# Side-chain replacements in a minibinder against a DUF503 domain-containing protein

The binder covered a surface of its target, a DUF503 domain-containing protein, formed mainly by β-strands and bordered by loops and a helix. The starting design was a helical minibinder of 89 residues whose first helix lay across these strands. All structures and effects described here were predicted, and none was measured.

Target sequence: MIAALKIEIFISTSQSLKDKRRVVNRIKGRLRSRFNISVAETGGNDKWQRAELTLALASNSKNHLEKEIQNVRIAMDNICLGYAEILSETLDFF

Starting binder: MTEEQEKYSQLALQLAAKMVIVAETGRSQGLITEEEYQELLAIVKIVLAIEKNPKELSLESLEKALEEFVEKAEKLGIDVEEVFKDMAQ

Predicted complex (target, then binder):
């Protein structure tokens, strides 16, 4: 089973695509260090204050997958604190 | 389940997750149609089916699925190198 968590963020302090990339790379790095996930910026690439990140998690255990999704959401809130605001979250399963 | 079967199961799951990232990138960036997106997802579903079937779960079957996926994604204009870098072994 694969879970795809799509998260749109707003980076109010960003004044350039370079500023956004710095924040996005920090977020991606923090997530990858704590979780066995795949993560990419899937939207908002031309926007300097918005990014769409998609995280993919895989497990053969639904209970494990759901627990990891909760842990990722908590981590995202903590990582974004002071840097970005989460505007929306969409969860899909495959 | 053997240690080797579990290793290939985890590899299959990891591969499927990376394939989903590639497909979502193509769709979200407007690079592919809905039909092309579903074609990519069909390969994801094959990998997930292989993962559930110990008789088919092998390095060879996973490598074949990856090669098919990468070829299709690249023809559709999606950059896959970064996503699959760790799996090029």
């Amino acid at each position: 089973m694969i879970a795809a968590l799509k998260i749109e963020i707003f980076i109010s302090t960003s004044q350039s695509l370079k500023d956004k990339r710095r924040v996005v790379n920090r977020i991606k790095g923090r997530l990858r260090s704590r979780f066995n996930i795949s993560v990419a910026e899937t939207g908002g690439n031309d926007k300097w204050q918005r990014a769409e990140l998609t995280l993919a998690l895989a497990s053969n255990s639904k209970n494990h997958l759901e627990k990891e999704i909760q842990n990722v959401r908590i981590a995202m809130d903590n990582i974004c604190l002071g840097y970005a605001e989460i505007l929306s979250e969409t969860l899909d399963f495959f | 389940m053997t240690e080797e079967q579990e290793k290939y199961s985890q590899l299959a799951l990891q591969l499927a997750a990376k394939m989903v990232i590639v497909a979502e990138t193509g769709r979200s960036q407007g690079l592919i149609t809905e039909e092309e997106y579903q074609e990519l997802l069909a390969i994801v579903k094959i990998v997930l089916a292989i993962e559930k079937n110990p008789k088919e779960l092998s390095l060879e079957s996973l490598e074949k699925a990856l090669e098919e996926f990468v070829e299709k994604a690249e023809k559709l204009g999606i950059d896959v190198e970064e996503v699959f870098k760790d799996m090029a072994q």

Each candidate carried three replacements, chosen by a script and made in the running best, which was initially the starting design. Residues belong to the binder unless assigned to the target.

## 1. Ser9Thr/Leu13Met/Ile21Met

The Ser9Thr/Leu13Met/Ile21Met variant was predicted to bind the target about as tightly as the running best. In the first helix, Met13 kept target Ala58 and Ser59 as neighbours, while Met21 exchanged target Ala56 for Val39 and Ala40. Flexible, nonpolar methionine apparently substituted adequately for both branched side chains.

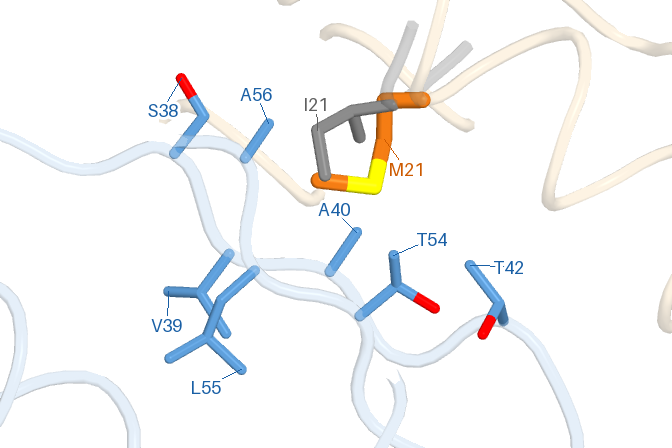
Ile21Met, with the old side chain in gray, the new in orange, and target residues including Ser38, Ala40 and Thr54 in blue. Dashes in these pictures mark polar contacts in a single prediction; the discussion ignores those that don't recur across predictions.

## 2. Val20Pro/Ser28Ala/Leu41Gln

In the model, Val20Pro/Ser28Ala/Leu41Gln rendered the binder far less sticky toward the target. No reliable bound arrangement emerged. Val20 had rested against target Ile2 and Phe94, and Leu41 against the same phenylalanine. Proline may have disrupted the first helix, and glutamine may have suited this nonpolar patch poorly.

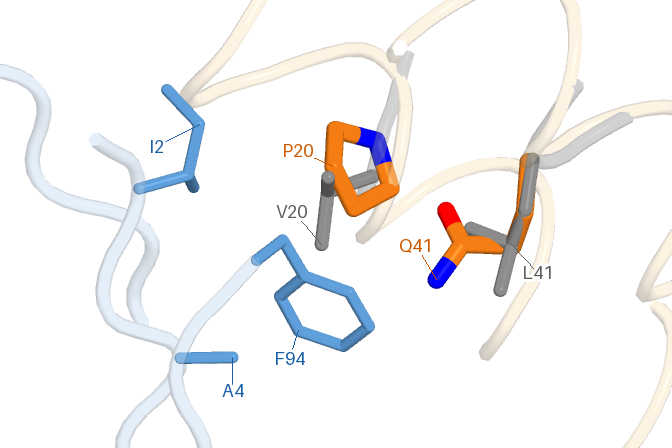
Val20Pro and Leu41Gln, superimposed on the earlier pose, beside target Ile2, Ala4 and Phe94.

## 3. Leu13Gln/Glu24Asn/Glu51His

With Leu13Gln/Glu24Asn/Glu51His introduced, the computed affinity fell. Gln13 hydrogen-bonded to target Asn60 but gave up leucine's packing against target Ala58 and Ser59, while Asn24 lost the salt bridge to target Lys6. New polar contacts elsewhere seemingly did not compensate.

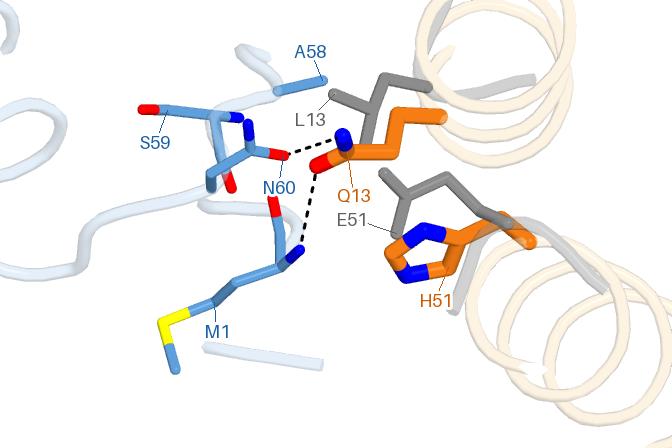
Leu13Gln and Glu51His near target Ala58, Ser59 and Asn60.

## 4. Ala16Val/Ser28Phe/Gln29Lys

Ala16Val/Ser28Phe/Gln29Lys appeared detrimental to predicted binding. Val16 still met target Ile2, and position 29 remained peripheral. Ser28, late in the first helix, had hydrogen-bonded to target Lys6 and Glu52, whereas phenylalanine only grazed the surface. A bulky ring may have been ill suited to this polar site.

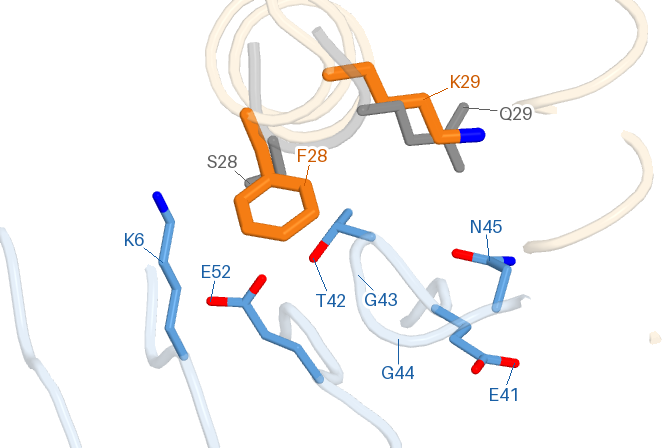
Ser28Phe and Gln29Lys with target Lys6, Thr42, Asn45 and Glu52.

## 5. Ser9Ala/Gln14Lys/Ile21Ala

Compared with the running best, Ser9Ala/Gln14Lys/Ile21Ala produced much looser modelled binding. Ile21 had covered target Ser38, Thr54, Leu55 and Ala56; alanine scarcely reached the strands, and the binder shifted. Since positions 9 and 14 had made little contact, the loss of nonpolar bulk at 21 was the likeliest cause.

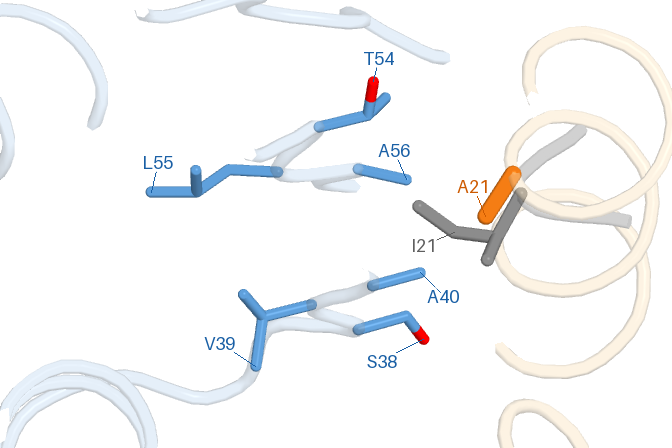
Ile21Ala opposite target Ser38, Thr54, Leu55 and Ala56.

## 6. Leu13Phe/Gln29Trp/Leu48Phe

The complex with the Leu13Phe/Gln29Trp/Leu48Phe variant was predicted to be about as tight as that of the running best. Phe13 retained leucine's partners, Trp29 reached target Asn45, and Phe48 in the second helix touched target Met1 as well as Ile2. These sites accommodated aromatic rings, but the added contact brought no evident advantage.

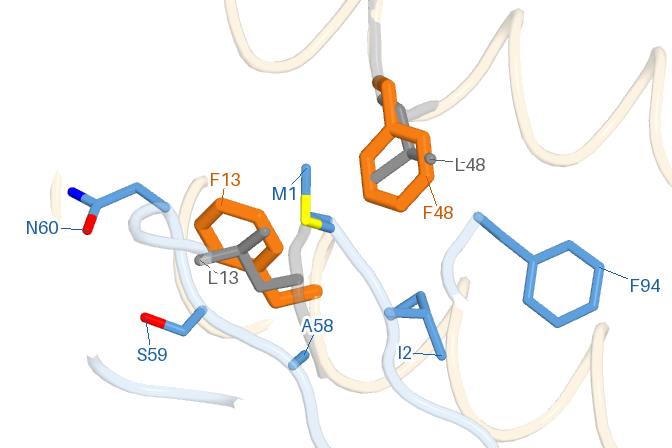
Leu13Phe and Leu48Phe beside target Met1, Ile2, Ala58 and Asn60.

## 7. Ala17Arg/Ile21Val/Ser28Ala

As modelled, Ala17Arg/Ile21Val/Ser28Ala left the binder about as sticky as before. Arg17 extended from the first helix to hydrogen-bond with target Ser38 and the backbone of target Ile37. The smaller Val21 covered less of the strands, and Ala28 lacked serine's hydrogen bonds, so gains and losses may have cancelled.

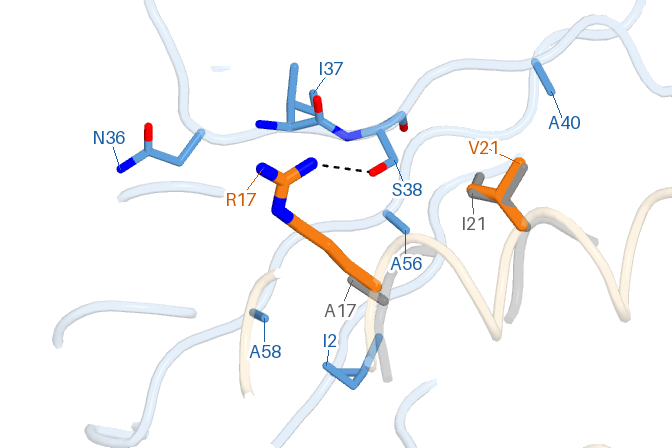
Ala17Arg and Ile21Val with target Asn36, Ile37, Ser38 and Ala40.

## 8. Gln14Met/Gln29Ile/Leu41Arg

With Gln14Met/Gln29Ile/Leu41Arg introduced, the predicted affinity rose. Arg41, in the second helix, preserved the contact with target Phe94 while adding a salt bridge to target Asp92 and a hydrogen bond to the backbone of target Phe93. Arginine can pack with its aliphatic stem and pair with its charged tip. This plausibly explained the gain, as Met14 and Ile29 made little contact, although it was not tested alone. All three replacements were carried forward.

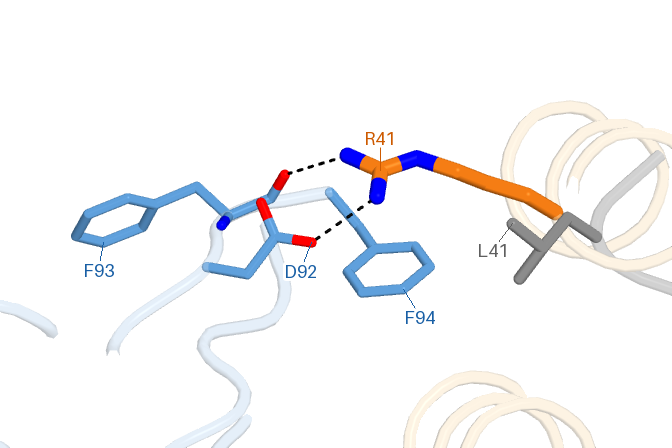
Leu41Arg beside target Asp92, Phe93 and Phe94.

## 9. Glu24Val/Arg41Ile/Met87Ile

Glu24Val/Arg41Ile/Met87Ile appeared beneficial to computed binding. Val24 stayed against target Thr54, losing the salt bridge to target Lys6 but also removing a negative charge near target Asp92. Ile41 surrendered arginine's polar contacts and kept target Phe94. In the fourth helix, where methionine had only brushed the surface, Ile87 lay against target Ser38 and hydrogen-bonded through its backbone to target Arg32. Reduced repulsion and closer packing may together have outweighed the lost salt bridges. This candidate became the running best.

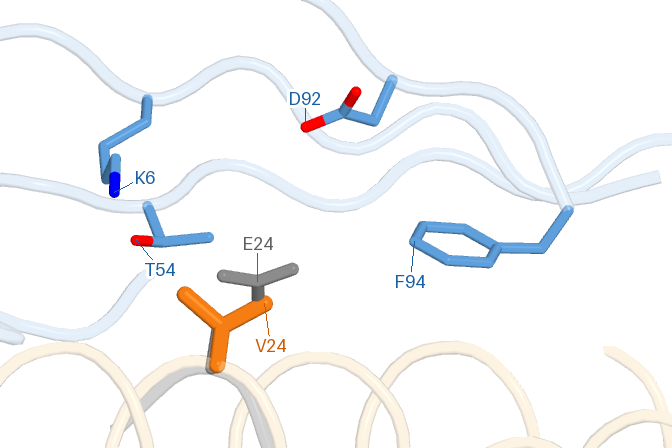
Glu24Val among target Lys6, Thr54, Asp92 and Phe94.

## 10. Pro54Leu/Glu56Ile/Ser61Asn

Relative to the new running best, Pro54Leu/Glu56Ile/Ser61Asn produced far looser predicted binding. These loop and third-helix positions had no persistent target contact before or after, yet Asp86 lost its salt bridge and backbone hydrogen bond to target Lys28. The effect was presumably indirect, perhaps through altered loop geometry.

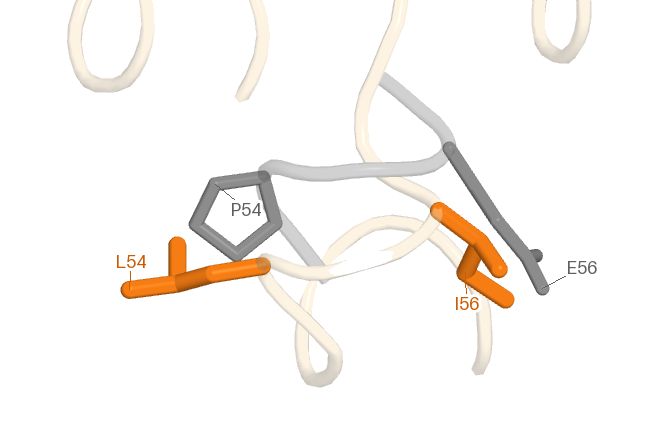
Pro54Leu and Glu56Ile, with no target residue near enough to show.

## 11. Leu31Ile/Glu67Lys/Ile78Val

The Leu31Ile/Glu67Lys/Ile78Val variant was predicted to bind much less tightly than the running best. Neither loop positions 31 and 78 nor third-helix position 67 engaged the target, so their contacts offered no explanation. Elsewhere, hydrogen bonds from Ser28 to target Glu52 and from Asp86 to target Lys28 disappeared.

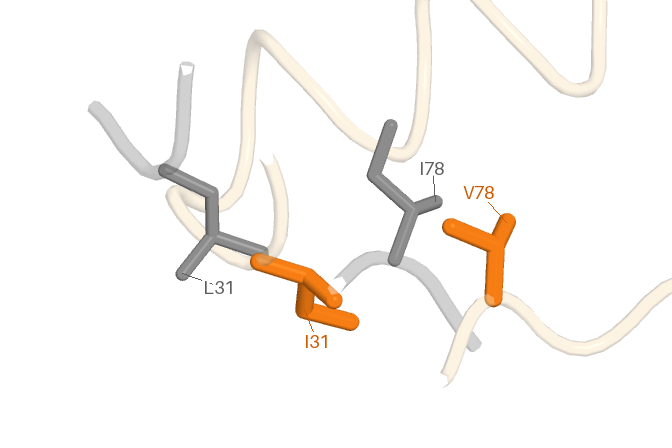
Leu31Ile and Ile78Val, with no target residue within drawing range.

## 12. Lys18Arg/Glu51Pro/Ala88Val

In the prediction, Lys18Arg/Glu51Pro/Ala88Val made the binder less sticky toward the target. Positions 18 and 88 remained marginal, and Pro51 lost only a glancing contact with target Asn60. Proline, which lacks a backbone amide hydrogen, may instead have disturbed the second helix.

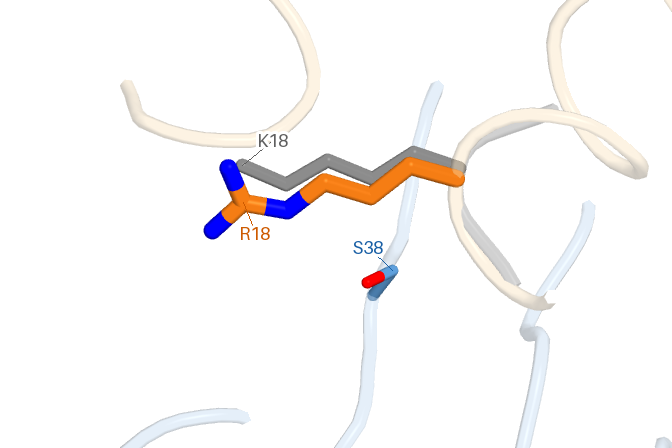
Lys18Arg near target Ser38.

## 13. Ile21Leu/Ile41Lys/Glu51Asn

With Ile21Leu/Ile41Lys/Glu51Asn introduced, the expected affinity held roughly steady. Leu21 added target Ala40 and Thr54 to isoleucine's partners, and Asn51 hydrogen-bonded to target Asn60. Lys41, like arginine earlier, engaged both target Asp92 and Phe94. Ile87 lost its packing against target Ser38, which may have offset these additions.

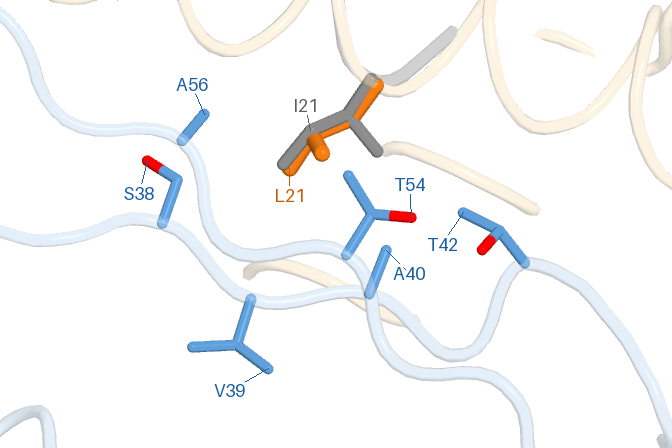
Ile21Leu over target Ser38, Val39, Ala40, Thr54 and Ala56.

## 14. Thr25Gln/Tyr37Lys/Ile87Met

Thr25Gln/Tyr37Lys/Ile87Met appeared inconsequential for modelled binding. Gln25 settled against target Thr42, Lys37 lost a faint contact with target Phe94, and Met87 loosened its hold on target Arg32 and Ser38. Either the gain at 25 compensated, or isoleucine at 87 had contributed little.

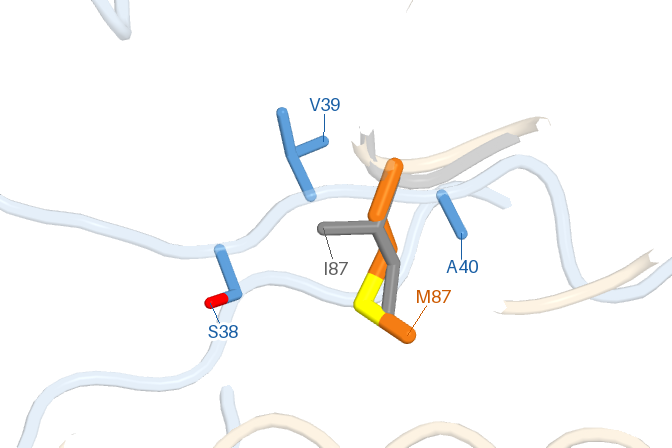
Ile87Met beside target Ser38, Val39 and Ala40.

## 15. Ile21Tyr/Ser28Ala/Leu48Asn

Against the running best, Ile21Tyr/Ser28Ala/Leu48Asn gave much looser computed binding. Tyr21 still covered the strands, but surrounding contacts rearranged, and polar Asn48 lost leucine's packing against target Ile2. Ala28 gave up the hydrogen bond to target Glu52, although this had been tolerated in candidate 7. Excess bulk at 21 and lost nonpolar contact at 48 were therefore the likelier causes.

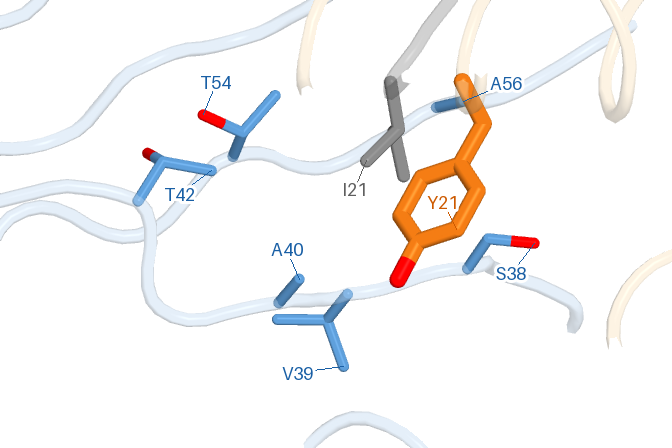
Ile21Tyr facing target Ser38, Val39, Ala40 and Ala56.

## 16. Ser28Lys/Asp86Glu/Ile87Met

The Ser28Lys/Asp86Glu/Ile87Met variant formed a far weaker predicted complex than the running best. The contacts did not readily explain this: Lys28 made a salt bridge with target Glu52, and Glu86 retained aspartate's interactions with target Lys28, Ala40 and Glu41. Met87 lost packing against target Ser38 but had been tolerated in candidate 14, suggesting that the longer side chains at 28 or 86 carried a cost.

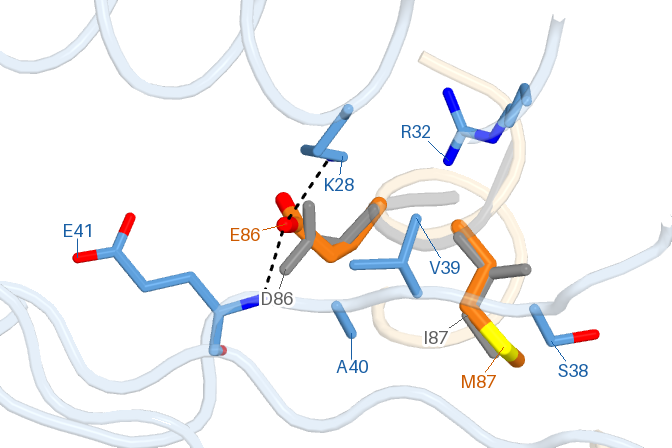
Asp86Glu and Ile87Met with target Lys28, Arg32, Ala40 and Glu41.

## 17. Ala16Ser/Glu51Asp/Ile87Leu

Ala16Ser/Glu51Asp/Ile87Leu rendered the modelled binder much less sticky toward the target. Ser16 still touched target Ile2, Asp51 remained peripheral, and Leu87 spread onto target Val39 and Ala40. A hydroxyl beside a nonpolar side chain may have been unfavorable. Alternatively, leucine may have displaced its neighbours, since Ile21 left target Ser38 and Asp86 lost its backbone hydrogen bond to target Lys28.

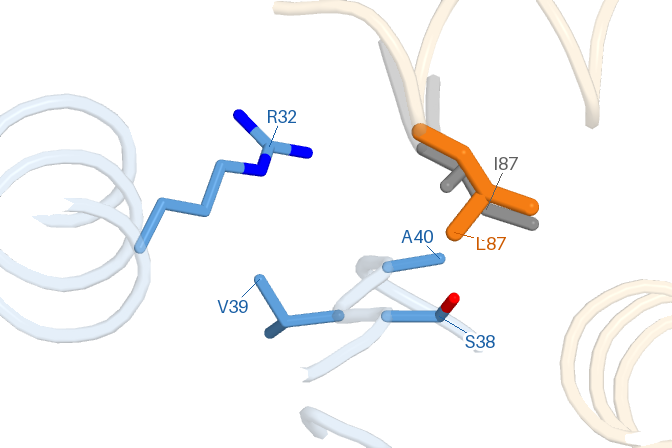
Ile87Leu near target Arg32, Ser38, Val39 and Ala40.

## 18. Thr33Ser/Asp86Lys/Ile87Met

With Thr33Ser/Asp86Lys/Ile87Met introduced, the predicted affinity fell sharply. Lys86 kept the backbone hydrogen bond to target Lys28 but lost the salt bridge, along with contacts to target Ala40 and Glu41. Because loop position 33 made no lasting contact and Met87 had been tolerated, charge reversal opposite a target lysine was the most plausible cause.

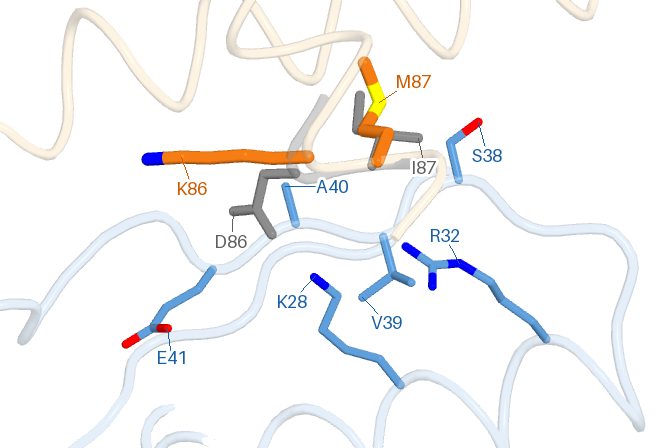
Asp86Lys and Ile87Met opposite target Lys28, Arg32, Ala40 and Glu41.

## 19. Ala16Leu/Ser28Thr/Ile41Glu

Ala16Leu/Ser28Thr/Ile41Glu appeared strongly detrimental to predicted binding. The binder could not be placed with confidence, leaving only the earlier contacts as a guide. Leu16 may have crowded target Ile2, Thr28 may have disturbed the hydrogen bond to target Glu52, and Glu41 would have brought a like charge toward target Asp92.

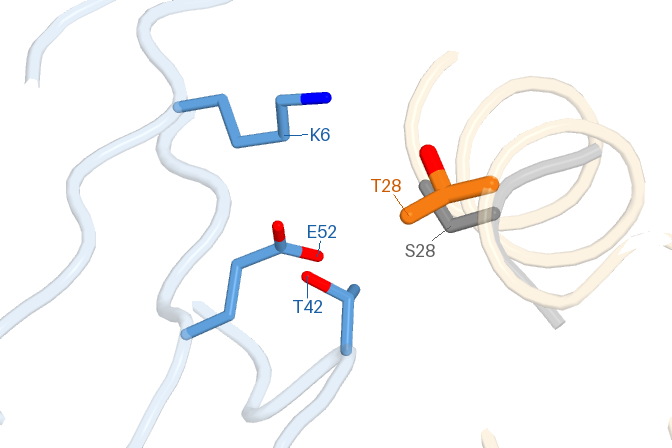
Ser28Thr with target Lys6, Thr42 and Glu52.

## The final design and the preferences of the target

Candidate 9 was the best design overall and was predicted to bind far better than the starting design, from which it differed by Gln14Met/Glu24Val/Gln29Ile/Leu41Ile/Met87Ile.

Final binder: MTEEQEKYSQLALMLAAKMVIVAVTGRSIGLITEEEYQELIAIVKIVLAIEKNPKELSLESLEKALEEFVEKAEKLGIDVEEVFKDIAQ

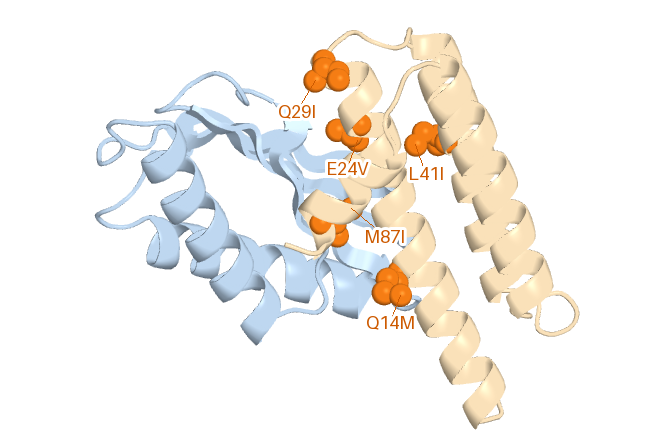
The final complex, with the target in pale blue, the binder in pale orange, and side chains that differ from the start as orange spheres.

Because replacements always came together, preferences at single positions remained inferences. The predictions favored a largely nonpolar first helix against the strands: Leu13 on target Ala58 and Ser59, a small Ala16 on target Ile2, Ala17 on target Ala56, Val20 on target Ile2 and Phe94, and Val24 on target Thr54. Position 21 suited a medium-sized nonpolar side chain, with isoleucine, leucine, methionine and valine all accommodated.

In the second helix, the models favored a nonpolar residue at 48 against target Ile2, and either an aliphatic or a long, positively charged residue at 41 against target Phe94. At the polar margins they favored a small residue at 28, such as serine facing target Glu52, and aspartate at 86 opposite target Lys28. Isoleucine or methionine served at 87, and in the final design the backbones of Ile87 and Gln89 engaged target Arg32.

The predictions argued against proline within helices, alanine or tyrosine at 21, larger side chains at 16 or 28, glutamine or glutamate at 41, asparagine at 48, and a longer or positively charged residue at 86. They also gave reason for caution in the loops and third helix, where replacements away from the target accompanied large losses in computed binding.